# Designing a minibinder against a Thermofilum Gins51 domain protein

This site asks a binder to cover leucine-rich helices and a neighbouring patch of strands, while also accommodating the charged side chains and exposed backbone around them. The target is a Gins51 C-terminal domain-containing protein from Thermofilum, possibly just one domain of it. Structures and outcomes alike come from a structure prediction model, so every effect on binding is a plausible estimate rather than a measurement.

Target sequence: MSSSQVQSALFRELLSGELEPLERDFYRRVYQAVKEAERSGDKATAELLRNSVKLLFLLRLQKVLRKMAEGKETLPNVTDEEKTVIDFIKGVLSSLGEAPVAVKEQTRLQDLEEKSPETRKEESILVAFLKPYPRIVDRETALGPFKAGDLARIPRRIAEELSRENYVEIIG

Starting design: SEEEIRILREQIERYARILDRAFNLFMEMAMAGEVTREEIERFNRFNERKVGRLEEMIEELERMAAQ

Here is the predicted structure of the unmutated complex.
């Protein structure tokens, strides 16, 4: 089990509205890989694995909760650990009485939707900072300061300038 | 040499922190619905390249330490 395998699973999960297939013992295999990396003194790999698997579990749990709220009785492609969590949640919901898993979707999400970020996308692009960069004053706006590893939507003109000097990588 | 090993180890740790920060920030944006499918695909390729580079650095360190 490598960090790239776990992160590949994470991105497949992110791009899908459904629970993607995972082997039933997937989390146990990742934990074994974390232990192996720790034993070999490879702290970087261990941290990458641990963080990636945590985010994968939370993303999948978010999907589980949404589907349970939609009234779905069974959920395909779950791991052993996820099955345990699902059964526990169902038990709690049953003990709360007559309120079964809600089938009706609340309109609150639609009512609370903010303006699309599309206006920002028209003049700005997403970049990842490879090095720290100080505060930028550009015309009527101020940007930053930025740390290495920051993501930001910045004006295309600035992004291209910083990319040429290897301060950022353009995501798009 | 011991100095080259120390320098490489420090570079690995710094690079891993940078990647971890970018990854976490991106995932926050993605889970909040603040990125497009195209941005997710592009970030996946960016992340794959950077994680691959990190793995190469770790393999080099292991080779140097095995002497």
């Amino acid at each position: 089990m490598s960090s790239s395998q776990v992160q590949s699973a994470l991105f497949r999960e992110l791009l899908s509205g459904e629970l993607e297939p995972l082997e039933r013992d997937f989390y146990r295999r990742v934990y074994q890989a974390v232990k192996e990396a720790e034993r070999s003194g490879d702290k970087a790999t261990a941290e990458l694995l641990r963080n990636s698997v945590k985010l994968l579990f939370l993303l999948r749990l978010q999907k589980v909760l949404r589907k349970m709220a939609e009234g779905k009785e069974t959920l395909p492609n779950v791991t052993d650990e996820e099955k345990t969590v699902i059964d526990f949640i169902k038990g709690v919901l049953s003990s709360l009485g007559e309120a079964p898993v809600a089938v009706k979707e609340q309109t609150r999400l639609q009512d609370l939707e903010e303006k699309s970020p599309e206006t920002r996308k028209e003049e700005s692009i997403l970049v990842a900072f490879l090095k720290p960069y100080p505060r930028i004053v550009d015309r009527e706006t101020a940007l930053g300061p930025f740390k290495a590893g920051d993501l930001a939507r910045i004006p295309r003109r600035i992004a291209e300038e910083l990319s040429r000097e290897n301060y950022v990588e353009i995501i798009g | 040499s011991e100095e080259e090993i120390r320098i490489l180890r420090e570079q690995i740790e710094r690079y891993a922190r940078i990647l971890d920060r970018a990854f976490n920030l991106f995932m926050e944006m993605a889970m909040a619905g603040e990125v497009t499918r195209e941005e997710i695909e592009r970030f996946n390729r960016f992340n794959e390249r950077k994680v691959g580079r990190l793995e190469e650095m770790i393999e080099e360190l292991e080779r140097m330490a095995a002497q």

The 67-residue binder meets the target with two helices joined by a loop. Each mutant is built on the best design so far and compared with it.

## 1. I12W/F23Y/R37V

On the binder's first helix, I12 grazes target A44, and F23 sits among target Q7, L10, F11 and L55. On the second, R37 lies against target L15 and hydrogen-bonds to its backbone.

Predicted affinity decreases, and the starting design stays. The model cannot place this mutant reliably, so contacts offer no explanation. Burying a tyrosine hydroxyl or losing the arginine's hydrogen bond could each be costly.

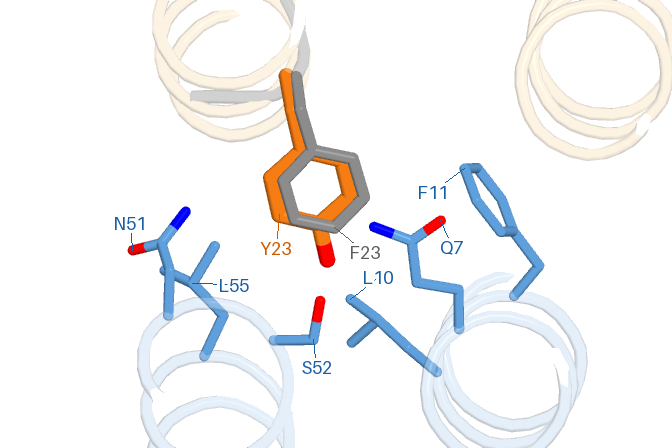
F23Y overlaid on the earlier pose near target L10, F11 and L55, with the old side chain gray, the new one orange and target residues blue. Here and below, any dashes link polar atoms that lie close in one sampled model; the text follows the consensus of the predictions, so the two can differ.

## 2. A22S/M27V/E34D

In the first helix, A22 shares a backbone hydrogen bond with target G149, and M27 touches target L10, L14 and L55. Loop residue E34 has a backbone hydrogen bond to target R153.

Predicted binding is much stronger, and all three changes are carried forward. S22 adds a hydrogen bond to the G149 backbone, V27 touches only L55, and D34 keeps the loop's bond. Binder M31 now reaches target L59. The compact valine may let the helix settle better, though no change is isolated here.

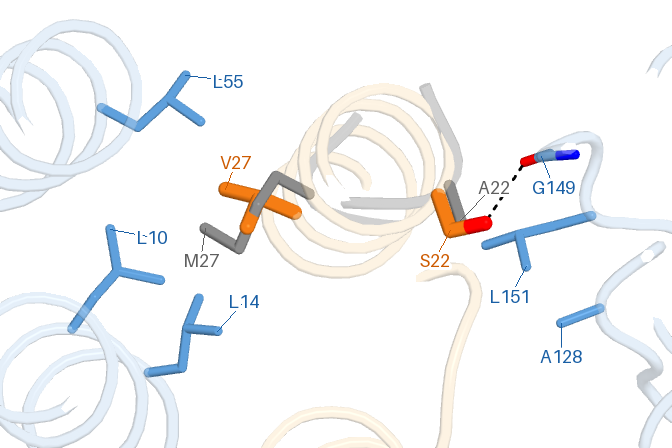
A22S and M27V with target L10, L14, L55 and G149.

## 3. D34L/N44S/I58V

D34 holds the backbone bond to target R153. On the second helix, N44 rests against target F11 and I58 against target D42.

The changes are predicted to be tolerated, without gain, and are not kept. All three contacts survive, and L34 adds a backbone bond to target R120. A bond made through the backbone plausibly depends little on the side chain.

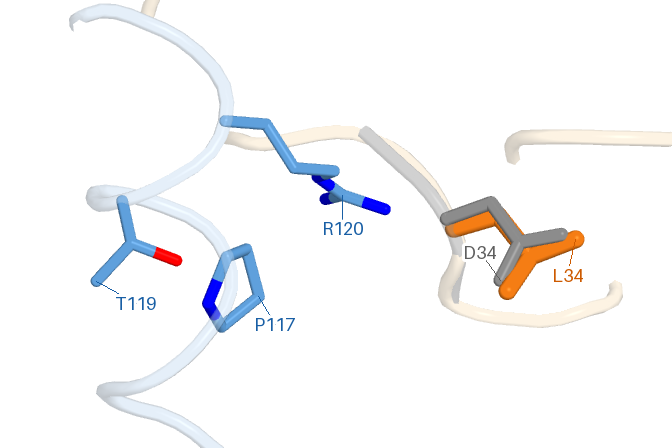
D34L near target P117, T119 and R120.

## 4. I18N/F23W

I18, on the first helix, touches target A148. F23 occupies the pocket formed by target Q7, L10, F11, S52 and L55.

Predicted affinity decreases sharply. N18 still meets A148, but W23 loses S52 and L55, and binder F26 parts from target F11. The indole may be too large to seat properly, and asparagine is probably a poorer partner for alanine's methyl group.

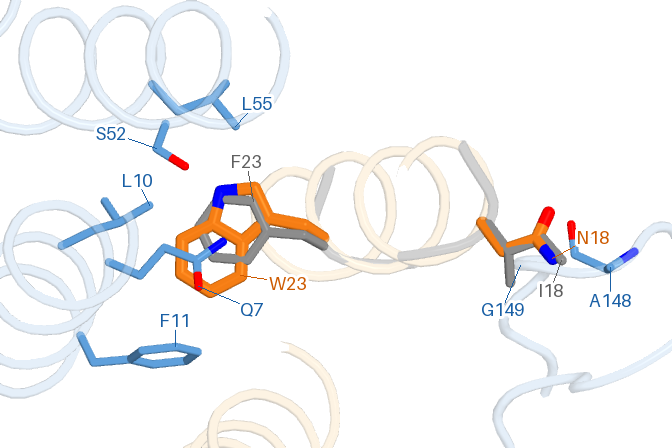
F23W and I18N with target L10, F11, L55 and A148.

## 5. D20Y/F23S/E41V

D20, on the first helix, hydrogen-bonds to target N51, and F23 fills its pocket a turn away. E41, on the second helix, leans on target L15.

By the model, this mutant is far less likely to bind. Y20 touches N51 without the hydrogen bond, S23 only brushes target N51 and L55, and V41 has no lasting contact. Emptying a hydrophobic pocket is a likely cost, which a new bond from binder N24 to N51 does not offset.

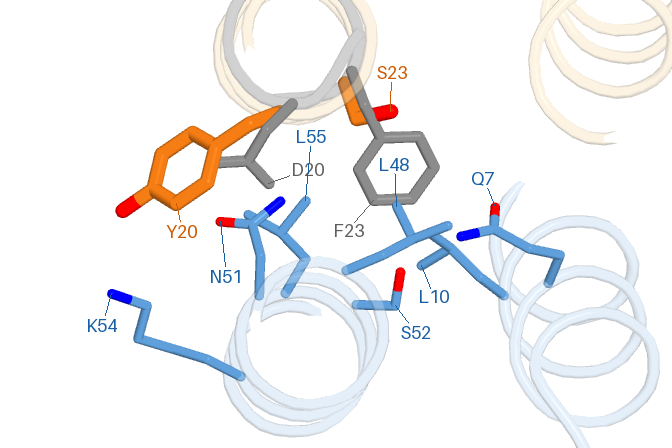
F23S and D20Y with target L10, L48, N51 and L55.

## 6. F23W/V35I/V51Q

F23 is surrounded by its pocket, whereas loop residue V35 only skims target R153, and second-helix V51 skims target S3, S4 and Q7.

The set is predicted to be severely damaging. I35 and Q51 remain marginal. W23 reaches target L48 and hydrogen-bonds to target S52 but leaves L55, while binder D20 loses target N51. Again the bulky ring seems to disturb its neighbours.

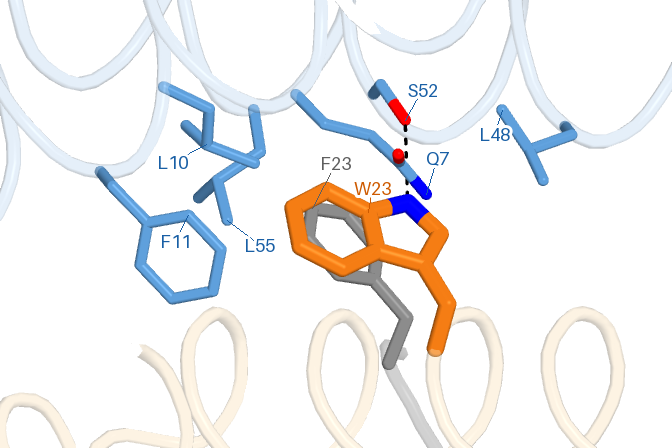
F23W among target L10, F11, L48, S52 and L55.

## 7. A16L/N24K

Both positions lie on the first helix, with A16 against target A44 and N24 just within reach of target N51 and L55.

Predicted binding is much weaker. L16 touches A44 and target L48, and K24 rests on N51. Contacts shift along the helix, with binder I18 gaining target L130 and binder A30 losing target L14. Leucine may act as a wedge where alanine allows a close approach, though the lysine could also contribute.

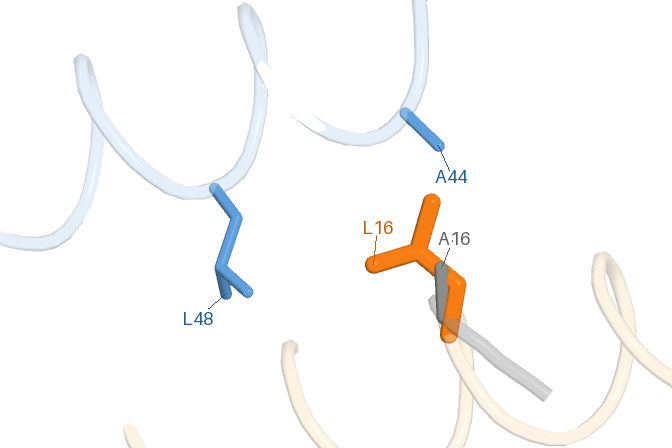
A16L beside target A44 and L48.

## 8. F26H/M31L/I58A

First-helix F26 bridges the target's helical F11 and its strand residues L126 and L151. M31 touches target L59, and I58 touches target D42.

Predicted affinity falls steeply, and the model finds no dependable arrangement for the complex. With no contacts to inspect, one guess is that polar histidine suits this greasy junction poorly.

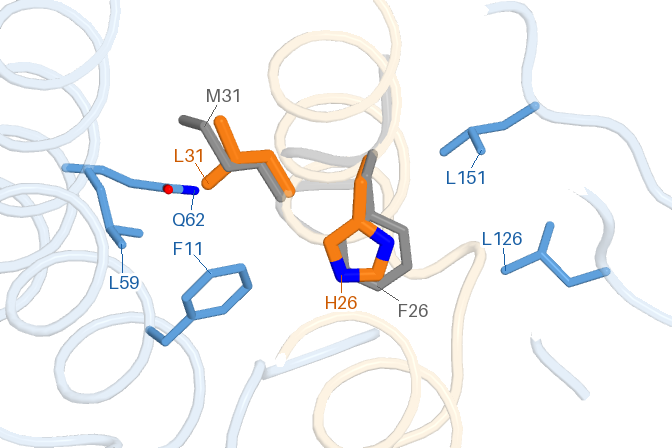
F26H and M31L with target F11, L59, L126 and L151.

## 9. L54V/I58S

Along the second helix, L54 lightly touches target L48, and I58 lies against target D42.

The pair is predicted to be damaging. V54 only grazes target A44 and L48, and S58 nearly loses D42. Since valine is tolerated at 58 in mutant 3, that position may need some nonpolar bulk, although shortening residue 54 may matter too.

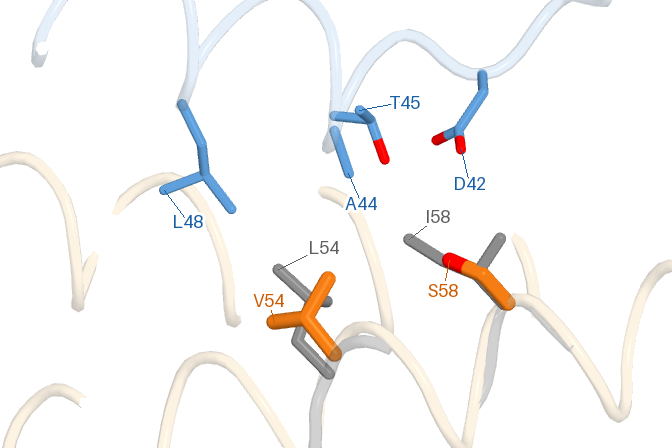
I58S and L54V near target D42, A44 and L48.

## 10. I18Y/L54I

I18 meets A148 in a target loop, and L54 sits at the edge of target L48.

The model makes this mutant much less likely to bind. I54 remains peripheral, while Y18 spreads over target L130, A148 and G149, and binder S22 loses its side-chain bond to G149. The ring may crowd the loop, so touching more residues need not mean fitting better.

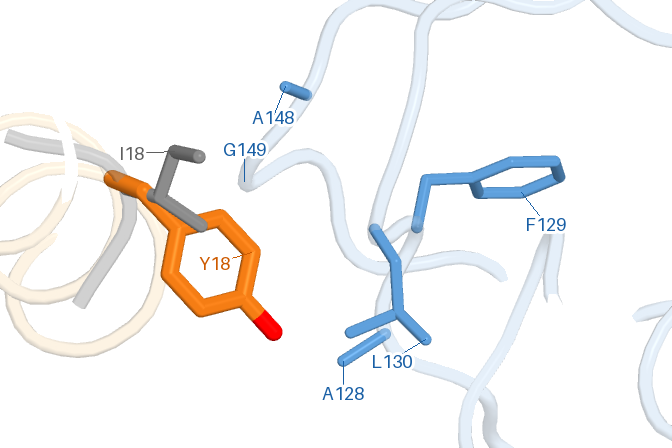
I18Y beside target L130, A148 and G149.

## 11. D20N/N44K

D20 touches and hydrogen-bonds to target N51, and N44 lies against target F11.

Predicted affinity increases, and both changes join the best design so far. N20 keeps the N51 bond and adds target L48, while K44 still touches F11. Binder N24 now hydrogen-bonds to N51, and binder M31 gains a backbone bond to target Q62. A neutral amide is probably easier to bury beside leucine than a carboxylate, though the two changes are not separated.

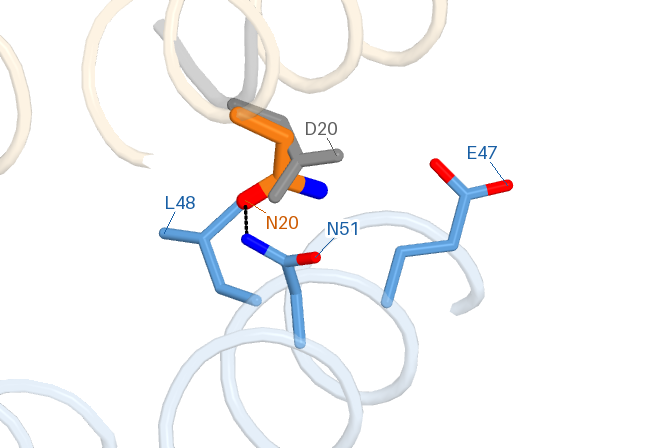
D20N with target E47, L48 and N51.

## 12. I18V/L25A

I18 touches target A148, and L25, further along the first helix, covers target strand residues D150 and L151.

Predicted binding is essentially unchanged, so neither change is adopted. V18 retains A148, and A25 retains L151 while giving up D150. Both positions appear to accept a smaller nonpolar side chain.

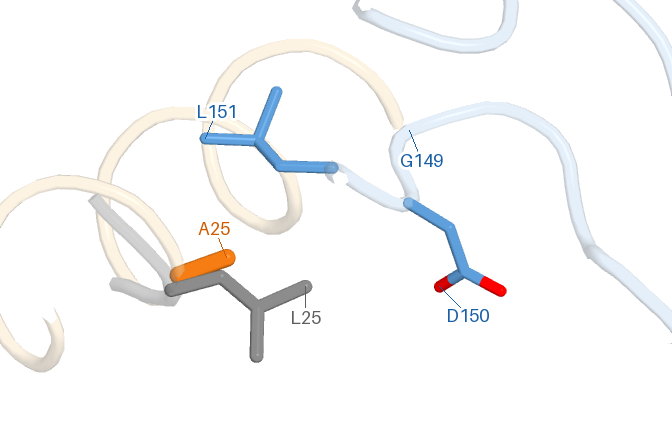
L25A beside target G149, D150 and L151.

## 13. F46A/R49K

On the second helix, F46 lies across target A128, E169 and I171, and R49 forms a salt bridge with E169.

The pair is predicted to be tolerated, and the best design so far stands. A46 hardly reaches the strand, and K49 has no stable partner. The contacts do not explain why these losses cost so little; this edge may simply contribute less than its appearance suggests.

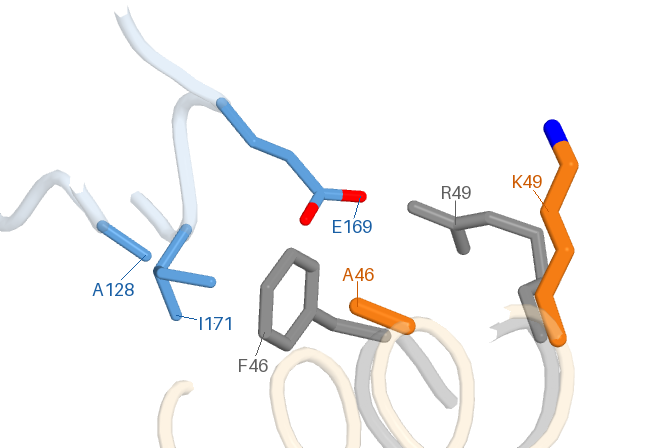
F46A and R49K with target A128, E169 and I171.

## 14. A16G/N20Y/F23Y

A16 touches target A44, N20 engages target L48 and N51, and F23 sits in the pocket between the target's helices.

Predicted binding is weaker. G16 loses its contact, and Y23 loses target L55. Y20 trades N51 for target E47 and a hydrogen bond to the A44 backbone. Glycine's low helix propensity, the lost N51 bond and a hydroxyl in a largely nonpolar pocket are all plausible causes.

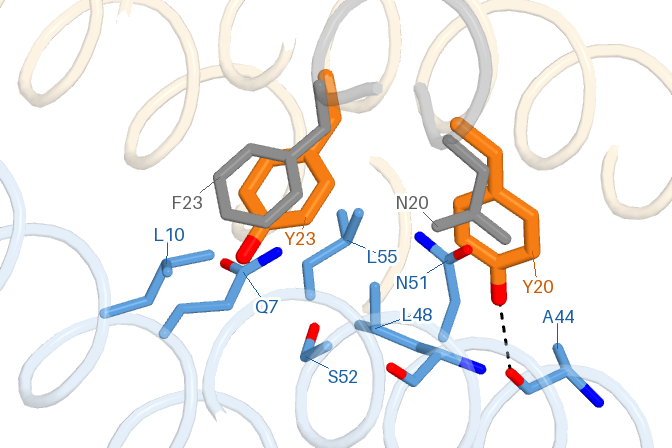
F23Y and N20Y with target L10, A44, L48, N51 and L55.

## 15. F23L/E62R

F23 contacts target Q7, L10, F11, S52 and L55. E62, near the end of the second helix, has no persistent partner.

These changes are predicted to be advantageous, and both are kept. L23 holds just the hydrophobic L10, F11 and L55, and R62 forms a salt bridge with target D42. Binder N24 gains L55, and binder V27 gains L10. Leucine may allow closer packing while arginine complements an acidic loop, and either could account for the gain.

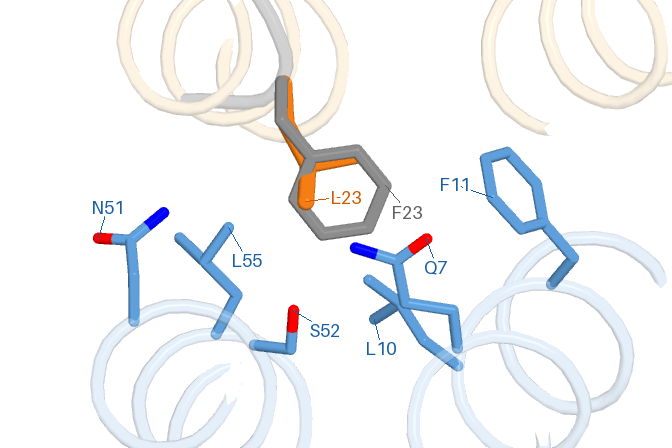
F23L among target Q7, L10, F11 and L55.

## 16. V27L/D34N/F43L

V27 touches target L10 and L55, and D34 bonds to target R153. Second-helix F43 spans target F11, L151 and I171.

Predicted affinity decreases. L27 adds target L14 and N34 keeps the backbone bond, but L43 and binder M29 both lose L151. Leucine may be too short to bridge at 43, or too long at 27, where it reproduces the original methionine's contacts.

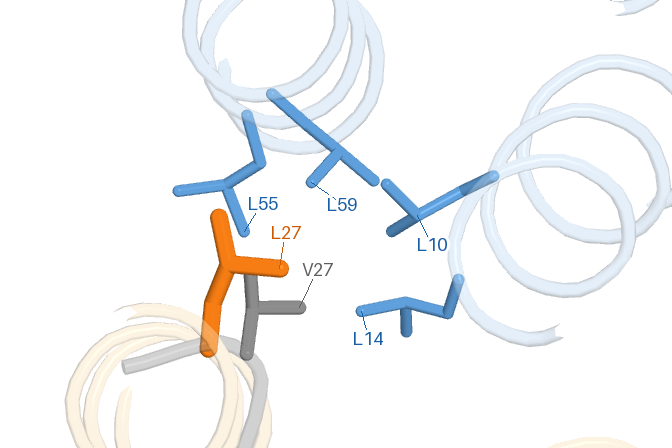
V27L near target L10, L14, L55 and L59.

## 17. S22A/K44E

S22 hydrogen-bonds to target G149 through both backbone and hydroxyl, and K44 rests on target F11.

By the model, this mutant is about equally likely to bind, and it is not carried forward. A22 keeps the backbone bond, and E44 keeps F11. Both the hydroxyl and the positive charge look dispensable, which points indirectly to M27V and D20N as sources of the earlier gains.

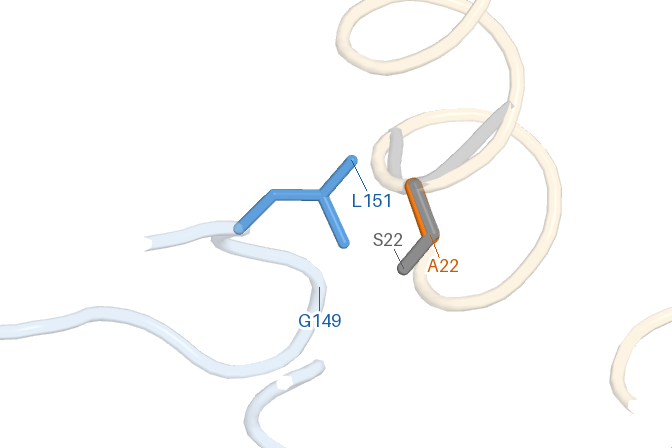
S22A beside target G149 and L151.

## 18. A16N/F26W/N47D

A16 faces target A44, and F26 covers target L126 and L151. Second-helix N47 hydrogen-bonds to target Q7 and touches target F11.

The combination is predicted to be highly damaging. No trustworthy pose emerges, so the cause is uncertain. Extra bulk at 16 or 26, or a new charge beside F11, could each disrupt the fit.

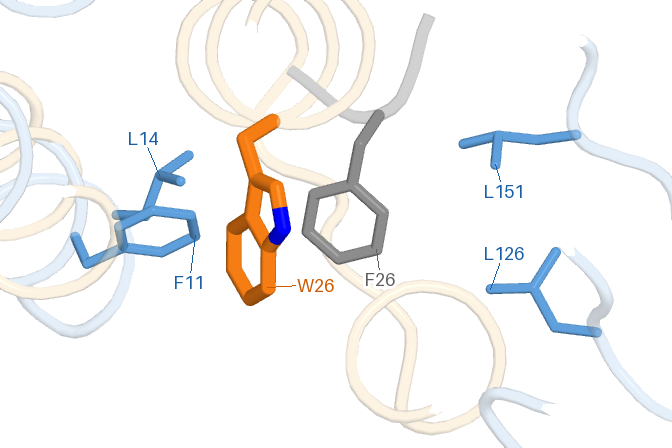
F26W overlaid on the earlier pose, with target F11, L14, L126 and L151.

## 19. N20Q/F43A

N20 touches target L48 and hydrogen-bonds to target N51, while F43 links target F11, L151 and I171.

Predicted binding weakens, and the changes are dropped. Q20 extends to target E47 but loses the hydrogen bond, and A43 scarcely reaches F11 and I171. The longer amide may be misaligned, and the result agrees with mutant 16 in suggesting that position 43 needs its bulk.

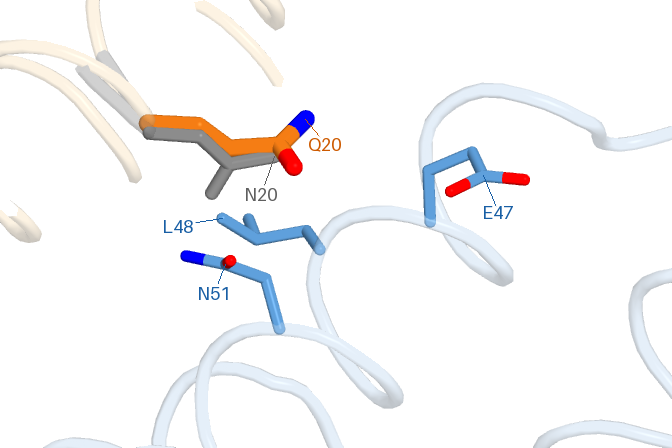
N20Q with target E47, L48 and N51.

## The resulting design

The best design overall is mutant 15, which carries D20N/A22S/F23L/M27V/E34D/N44K/E62R. Its predicted binding is much stronger than the starting design's, and its interface is modelled with confidence.

Final sequence: SEEEIRILREQIERYARILNRSLNLFVEMAMAGDVTREEIERFKRFNERKVGRLEEMIEELRRMAAQ

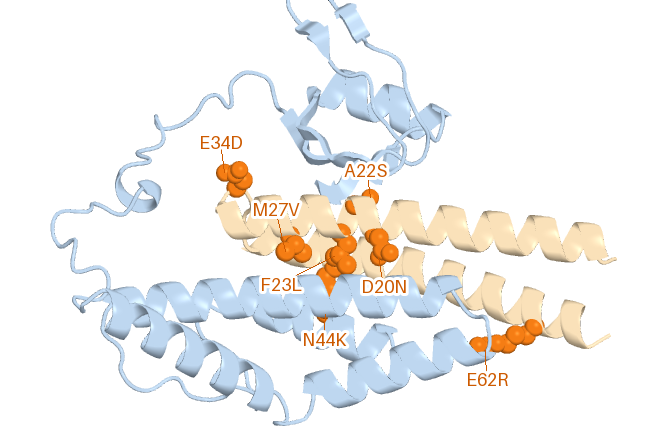
The final complex, with the target pale blue, the binder pale orange and side chains that differ from the start as orange spheres.

## What this target wants from a binder

Because every mutant combines changes, preferences at single positions are inferences. The predictions favor a closely fitted hydrophobic core, with leucine at binder position 23 against target L10, F11 and L55, and compact valine nearby at 27. They favor phenylalanine at 26 over target L126 and L151, and at 43 between target F11, L151 and I171.

Around that core, they favor alanine at binder position 16, isoleucine or valine at 18 and 58, and asparagine at 20 bonded to target N51. Serine or alanine at 22 preserves the backbone bond to target G149, and arginine at 62 pairs with target D42. Binder positions 25, 34, 44, 46 and 49 appear more forgiving.

The predictions disfavor tryptophan, tyrosine or serine at 23, histidine or tryptophan at 26, smaller side chains at 43, and added bulk at 16, 18 or 20, where the first helix runs close to the target.